Side-chain edits in a nanobody against a PemK/MazF family toxin

The target is a type II toxin-antitoxin system PemK/MazF family toxin from a Planctomycetota bacterium.

Target sequence: MYRRGDVVLVNYPFVTEAGVQQKLRPALVISDPNAPRRFPDDVMLAAITSQHVDHIMPNEVMVRAAAPDFPSTGLKVTSLVRLDFLMTVPSFLIRKAIGRLSPRQMTGVDECSKRSMGLK

Starting nanobody, numbered sequentially rather than by an antibody scheme: QVQLVESGGGLVRTGGSLRLSCAASGSTDDIANMKWYRQAPGLQREWIATIFNVVPNQYASSVEGRFTGSRENEETVYLYLNNLEPEDTAVYYCEVWDWAEEKTYWGQGTQVTVSS

A model of the two together, with the target as the first chain:
């Protein structure tokens, strides 16, 4: 069971000229396992990337490698959580949890998610 | 840094078989999803197989049913080439993805030559 705030490795599918390909990528679990869902094994994720960390956008949250709460994330480098890049996957695509964001980091995610989705 | 070494190529007659190996070394803690490509003379490099940890492997239609991949461990995969045809003549490359760096690493390749 994956909890909101878990950092996971997921086999994310993407489309190329050669067809559908998959890469193992970090992602943030944004779904609450206790919330009602049509398919209990589905997990909602926000993409995590180490690209473009020097040009952060308003709908992104930086997870800084120098921060005291970074080691618990399982990430290896300063990364961006992209709240404009959300996906729902079945749990079998998730290889494992590698860590968690701290409550402080998740506060930023909550605020960014509201803006991304147009919520108040 | 990750280094990849392919091996097992060679000269084989039509209908023959080979086993290719790809071994990763160096900073391998974060590598995943090892892939096989090939490049025939004068053609673009072609994806042929992806070797996964937890789901079935994927294959290009041109080799499905004839080629089979397997994983020995996190750093070493094989590609079994069966019922080889002259059209399978190519340099075979392995490629690995490092999820932490978001970086792709390639091997130098191993030559497969299929004679009639």
């Amino acid at each position: 069971m994956y909890r909101r705030g878990d950092v996971v490795l997921v086999n994310y599918p993407f489309v190329t000229e050669a067809g559908v390909q998959q890469k193992l990528r970090p992602a943030l679990v944004i779904s609450d396992p206790n919330a009602p869902r049509r398919f209990p094994d589905d997990v909602m994720l926000a993409a995590i990337t180490s690209q473009h960390v020097d040009h952060i956008m308003p709908n992104e949250v930086m997870v800084r490698a120098a921060a005291p709460d970074f080691p618990s994330t399982g990430l290896k480098v300063t990364s961006l959580v992209r709240l404009d890049f959300l996906m729902t996957v079945p749990s079998f695509l998730i290889r494992k949890a590698i860590g968690r964001l701290s409550p402080r980091q998740m506060t930023g995610v909550d605020e960014c998610s509201k803006r991304s989705m147009g919520l108040k | 840094q990750v280094q990849l070494v392919e091996s097992g190529g060679g000269l084989v007659r039509t209908g023959g078989s080979l086993r290719l190996s790809c071994a990763a070394s160096g900073s391998t803690d974060d590598i995943a999803n090892m892939k096989w490509y090939r490049q025939a003379p004068g053609l673009q490099r072609e994806w042929i197989a992806t070797i996964f940890n937890v789901v079935p492997n994927q294959y290009a239609s041109s080799v499905e049913g004839r080629f089979t991949g397997s994983r020995e461990n996190e750093e070493t995969v094989y590609l079994y080439l069966n019922n080889l045809e002259p059209e399978d003549t190519a340099v075979y490359y392995c490629e690995v993805w490092d999820w932490a760096e978001e970086k792709t690493y390639w091997g130098q390749g191993t030559q497969v030559t299929v004679s009639s």

All structures and binding outcomes here are computed predictions, not measurements.

The first trial makes the binder edits D30E, N33G and T50H. In the starting design, Asp30 forms a salt bridge with target Lys76, Asn33 hydrogen-bonds to target Asn11 and the Gln22 backbone, and Thr50 grazes target Gln21. The combination is computed to be strongly unfavorable. No reliable complex emerges, so the start remains the parent sequence. Losing the Asn33 amide may contribute.

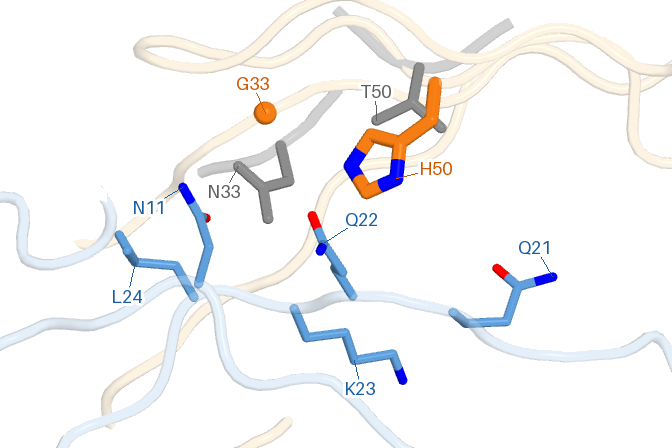
N33G and T50H near target Asn11, Gln21 and Gln22, with old side chains in gray, new ones in orange and target residues in blue. Each close-up shows one of several predicted models, with close polar atoms joined by dashes; some don't hold up in repeat predictions, and the text doesn't count them.

Trial 2 pairs N33D, which puts a charge on the partner of target Asn11 and Gln22, with T104D, at a position without steady target contact. This pair is computed to be highly unfavorable. The binder finds no dependable placement, and the parent's contacts do not explain why.

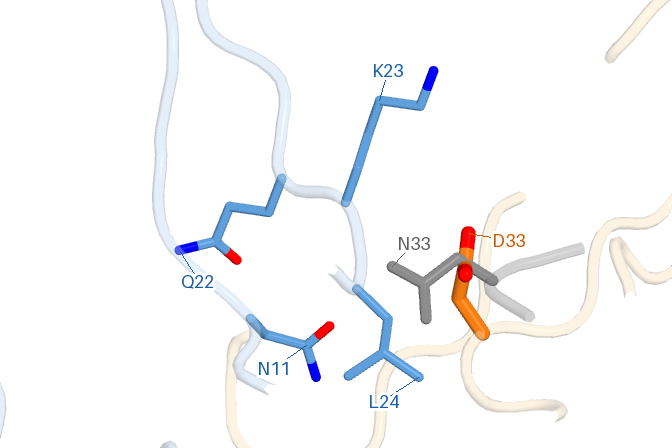
N33D beside target Asn11, Gln22, Lys23 and Leu24.

Trial 3 combines Q58N and E102Q. Binder Gln58 only brushes target Val20, whereas Glu102 in CDR3 forms a salt bridge with target Arg25 and hydrogen-bonds to Thr49, Gln51 and the Ser50 backbone. The result is computed to be markedly unfavorable, and the binding geometry is uncertain. Glutamine keeps the size of glutamate but not its charge, making the lost pairing with Arg25 a plausible cause.

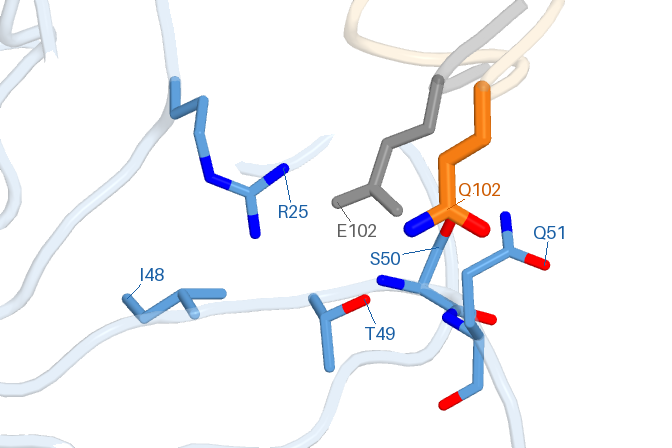
E102Q, overlaid on the parent's pose, among target Arg25, Thr49, Ser50 and Gln51.

Trial 4 introduces N33I, W97Y and W99L. Besides the hydrogen-bonding Asn33, these replace Trp97, which rests against target Lys23 and bonds to the Leu24 backbone, and Trp99, which covers target Leu9, Leu24, Pro26 and Ile98. The edits are computed to be strongly unfavorable. No new contacts can be trusted, but leucine may be too small for that hydrophobic patch, and isoleucine offers no side-chain hydrogen bonds.

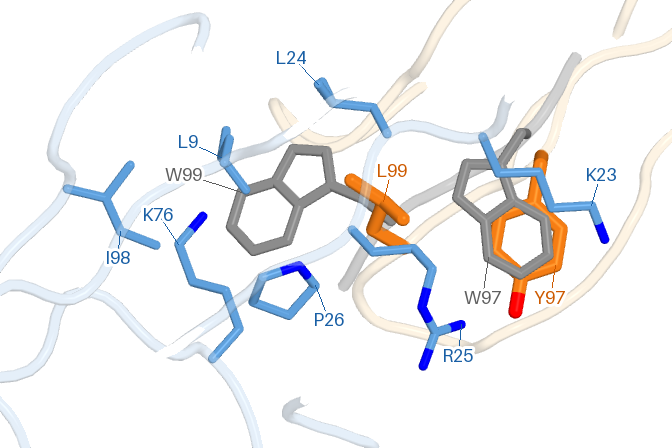
W99L and W97Y, overlaid on the parent's pose, near target Leu9, Lys23, Leu24, Pro26 and Ile98.

In trial 5, D30T replaces the partner of target Lys76, W97F changes the ring against target Lys23, and K103R alters a residue with no lasting contact. Together they are computed to be unfavorable by a wide margin, leaving no well-defined complex. Threonine cannot form a salt bridge and phenylalanine lacks the indole hydrogen-bond donor, though neither loss is tested alone.

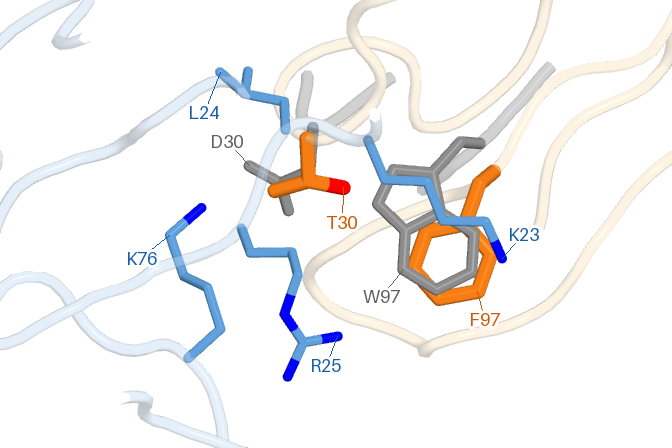
W97F and D30T, overlaid on the parent's pose, with target Lys23, Leu24, Arg25 and Lys76.

Trial 6 edits CDR2 with N53H and V55K. Binder Asn53 lies against target Arg95 and hydrogen-bonds to it, while Val55 skims target Gln22 and Phe92. The variant is computed to be very unfavorable. Its placement is unresolved, but added positive charge may suit this lysine- and arginine-rich site poorly.

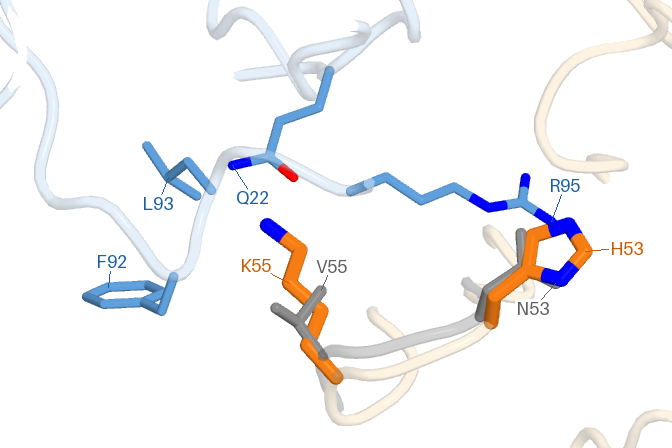
N53H and V55K, overlaid on the parent's pose, near target Gln22, Phe92 and Arg95.

Trial 7 makes N33K, Q58R and W97Q. On the target, the old asparagine bonds to Asn11 and Gln22, the glutamine brushes Val20, and the tryptophan meets Lys23 and Leu24. This set is computed to be strongly unfavorable and yields no credible binding arrangement. Repulsion between the new basic side chains and the basic target surface is one possible reason.

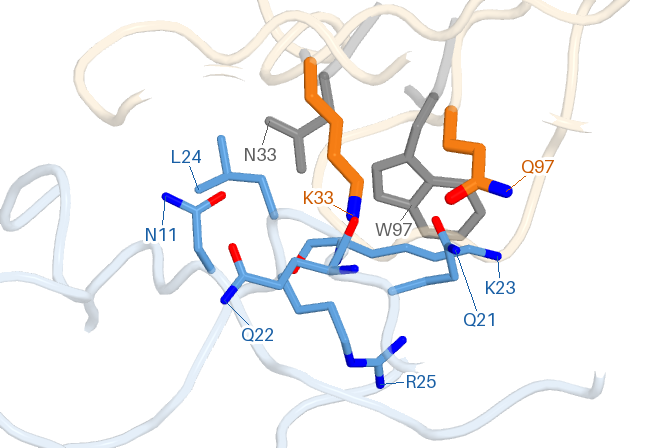
N33K and W97Q, overlaid on the parent's pose, beside target Asn11, Gln22, Lys23 and Leu24.

Trial 8 brings together N33D, V54G and W97D. Binder Asn33 and Trp97 engage target Asn11 and the strand from Gln22 to Leu24, while Val54 lightly touches target Asn11 and Phe92. The combination is computed to be favorable and becomes the parent sequence. Asp33 now forms a salt bridge with target Arg95, and Asp97 forms one with target Arg25.

The surroundings adjust as well. Binder Lys35 gains a hydrogen bond to the target Gln22 backbone, the Ala100 backbone bonds to target Ser50, and Asp30 settles against target Lys76. Binder Phe52 and Asn53 lose their packing against target Gln22 and Arg95, respectively, and Glu102 loses its bond to target Gln51. Charge complementarity probably outweighs these losses. Since N33D also appears in trial 2, its value seems to depend on the edits that accompany it.

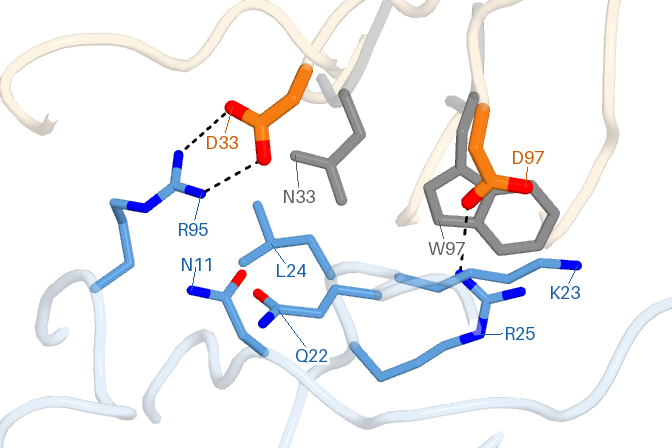
N33D and W97D with target Asn11, Gln22, Lys23, Arg25 and Arg95.

Trial 9 applies D30G and T104D. Binder Asp30 packs and pairs with target Lys76, and Thr104 now just reaches target Lys23. These edits are computed to be favorable, and both are carried forward. Gly30 makes no steady contact, but Asp104 forms a salt bridge with Lys23. Binder Asp97 also comes to rest against Lys23 and Trp99 against Lys76, while Ala32 loosens from target Leu24. The new ion pair may more than repay the old one. T104D is the other edit of trial 2, and its different fate here could reflect the replacement of Trp97, which lay against the same lysine.

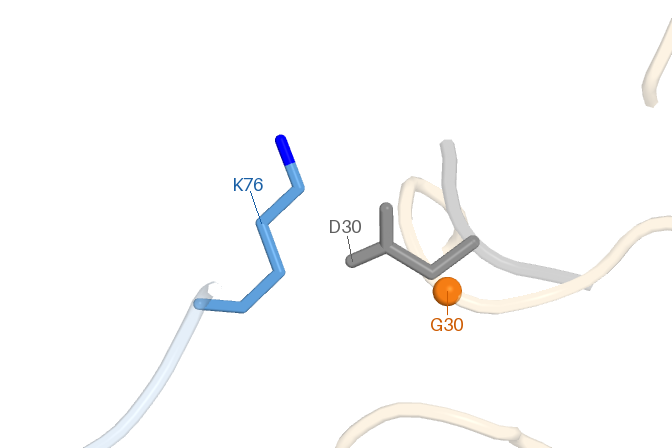
D30G beside target Lys76.

Trial 10 tries D33E, F52R and E102Y. Binder Asp33 pairs with target Arg95, which Phe52 grazes, and Glu102 engages target Arg25 and the stretch from Thr49 to Gln51. The change is computed to be highly unfavorable, with no reliable structure for the complex. As in trial 3, the carboxylate at position 102 is removed, and an arginine placed near Arg95 may add repulsion.

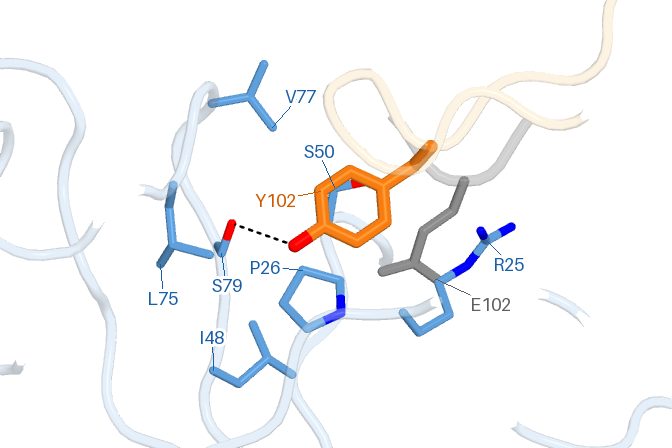
E102Y among target Arg25, Ile48, Ser50 and Val77.

Trial 11 consists of A32I and E101L. Binder Ala32 scarcely reaches target Leu24, and Glu101 hydrogen-bonds to target Gln51 through its own backbone. The pair is computed to be favorable and joins the parent sequence. Ile32 packs against Leu24, and Leu101 keeps the backbone bond while resting on target Val77. Binder Phe52 also closes onto target Arg95. The gain likely comes from added nonpolar contact at no cost in salt bridges to the target, though each edit's share is unknown.

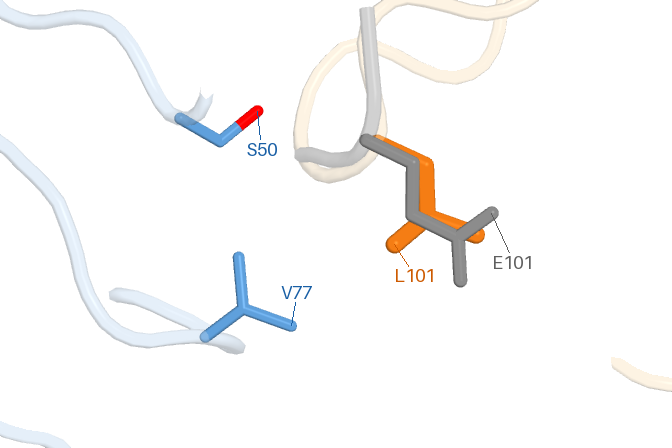
E101L near target Ser50 and Val77.

Trial 12 introduces tyrosines through T50Y and D97Y. Binder Thr50 has only glancing contact with target Gln21, while Asp97 lies against target Lys23 and pairs with Arg25. The outcome is computed to be strongly unfavorable. Tyr50 packs against target Gln21 and Gln22 and bonds to the Gln22 backbone, and binder Tyr37 and Gln58 gain hydrogen bonds to those glutamines. Tyr97, however, keeps only the Lys23 contact. Binder Lys35 loses its bond to Gln21, and Phe52 and Glu102 lose packing against target Arg95 and Arg25, respectively. The added contacts apparently cannot make up for these losses and the missing salt bridge.

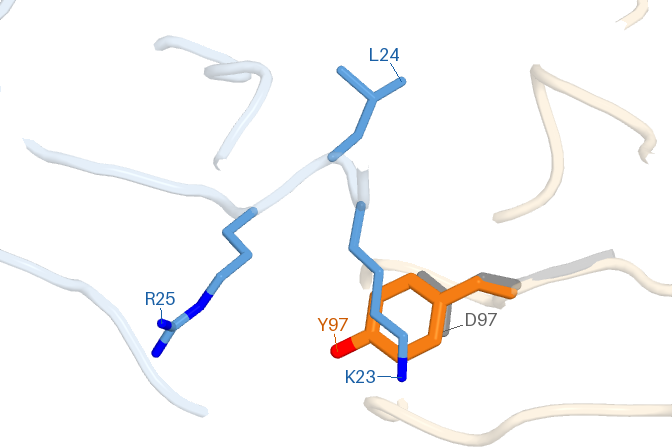
D97Y beside target Lys23, Leu24 and Arg25.

Trial 13 restores two starting residues with I32A and D97W and adds W99Y. In the parent sequence, Ile32 meets target Leu24, Asp97 engages target Lys23 and Arg25, and Trp99 spans the target's hydrophobic patch and Lys76. The set is computed to be markedly unfavorable. Ala32 hardly reaches Leu24, and Trp97 regains its bond to the Leu24 backbone at the expense of the salt bridge. Tyr99 retains target Leu9 and Leu24 but gives up Pro26, Lys76 and Ile98. Binder Lys35 loses its bonds to target Gln21 and Gln22, and Tyr37 leaves target Ala18. Reduced nonpolar coverage and poorer charge pairing probably both matter.

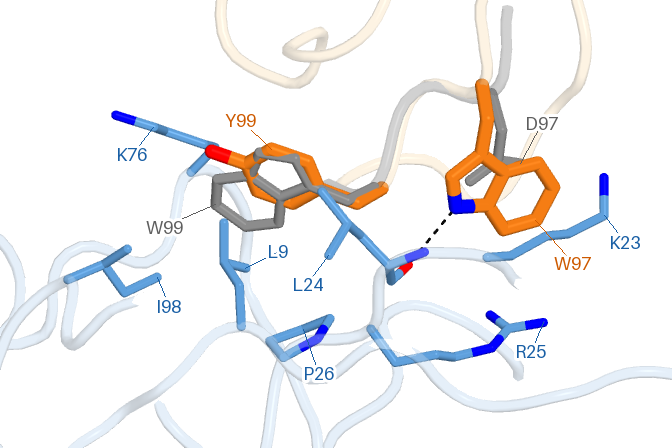
W99Y and D97W with target Leu9, Leu24, Arg25, Pro26 and Ile98.

In trial 14, D97S replaces a partner of target Arg25, L101F enlarges the residue on target Val77, and D104E lengthens the acid paired with target Lys23. This variant is computed to be very unfavorable. Phe101 and Glu104 preserve their predecessors' contacts, but Ser97 merely brushes Lys23 and has no salt bridge, and binder Lys35 releases target Gln21. The contacts suggest position 97 as the main cost, without isolating it.

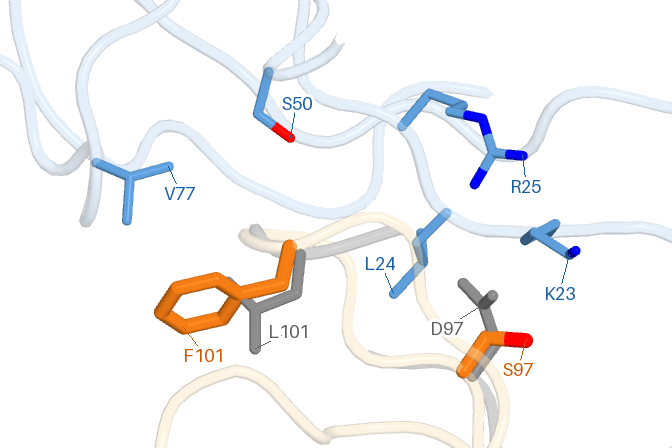
L101F and D97S near target Lys23, Arg25, Ser50 and Val77.

Trial 15 combines K35R and D97Y. Binder Lys35 hydrogen-bonds to target Gln21 and the Gln22 backbone, and Asp97 contacts target Lys23 and Arg25. The edits are computed to be unfavorable by a large margin. Arg35 only skims the target strand from Gln21 to Lys23, and Tyr97 again rests on Lys23 without pairing with Arg25. Keeping the charge at position 35 does not keep its bonds here, perhaps because the broader guanidinium group fits differently.

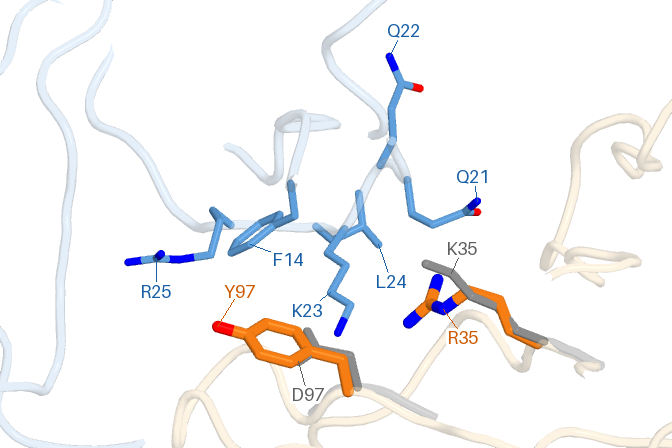
D97Y and K35R along target Gln21, Gln22, Lys23 and Arg25.

Trial 16 makes L101V, E102D and D104L. Binder Leu101 touches target Val77, Glu102 links target Arg25 with Thr49 and Ser50, and Asp104 pairs with target Lys23. The combination is computed to be strongly unfavorable. Val101 keeps its contacts, but Leu104 has no steady partner. Asp102 forms salt bridges with Lys23 and Arg25 while abandoning Thr49 and Ser50, which suggests that it is too short to serve both regions. Binder Lys35, Tyr37 and Ala100 also lose their links to target Gln21, Ala18 and Ser50, respectively.

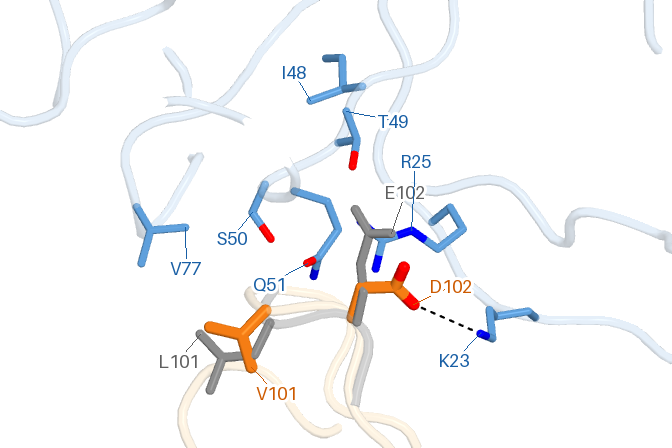
E102D and L101V among target Lys23, Arg25, Thr49, Ser50 and Val77.

The best design is that of trial 11, computed to be far more favorable than the start and modelled with a confident interface. It carries D30G, A32I, N33D, V54G, W97D, E101L and T104D.

Final sequence: QVQLVESGGGLVRTGGSLRLSCAASGSTDGIIDMKWYRQAPGLQREWIATIFNGVPNQYASSVEGRFTGSRENEETVYLYLNNLEPEDTAVYYCEVDDWALEKDYWGQGTQVTVSS

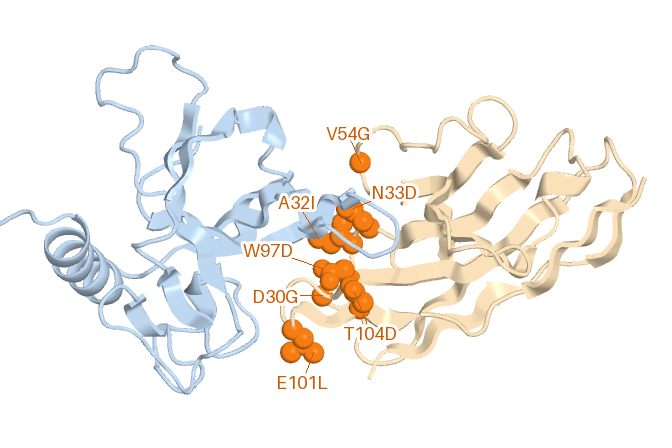
The whole final complex, with the target in pale blue, the binder in pale orange and side chains that differ from the start as orange spheres.

The predictions favor a binder that meets this target's basic residues with well-placed acids: Asp29 for target Lys76, Asp33 for Arg95, Asp97 and Glu102 for Arg25, and Asp104 for Lys23. Position 102 appears to need both the charge and the reach of glutamate, which also bonds to target Thr49 and Ser50. Among these charges, the models favor nonpolar packing, with Trp99 over target Leu9, Leu24, Pro26 and Ile98, Ile32 on Leu24, and Leu101 on Val77. Binder Lys35 supplies hydrogen bonds to target Gln21 and Gln22, while the binder's aromatic Tyr37, Trp47 and Phe52 rest on target Ala18, Gln21 and Arg95, respectively.

The predictions disfavor removing the acid at binder position 97 or 102, shrinking Trp99, disturbing the bonds of Lys35, and adding positive charge in CDR1 or CDR2. Because every trial changes several residues, these preferences describe side chains working together, and an edit that belongs to an unfavorable set in one parent sequence can belong to a favorable set in another.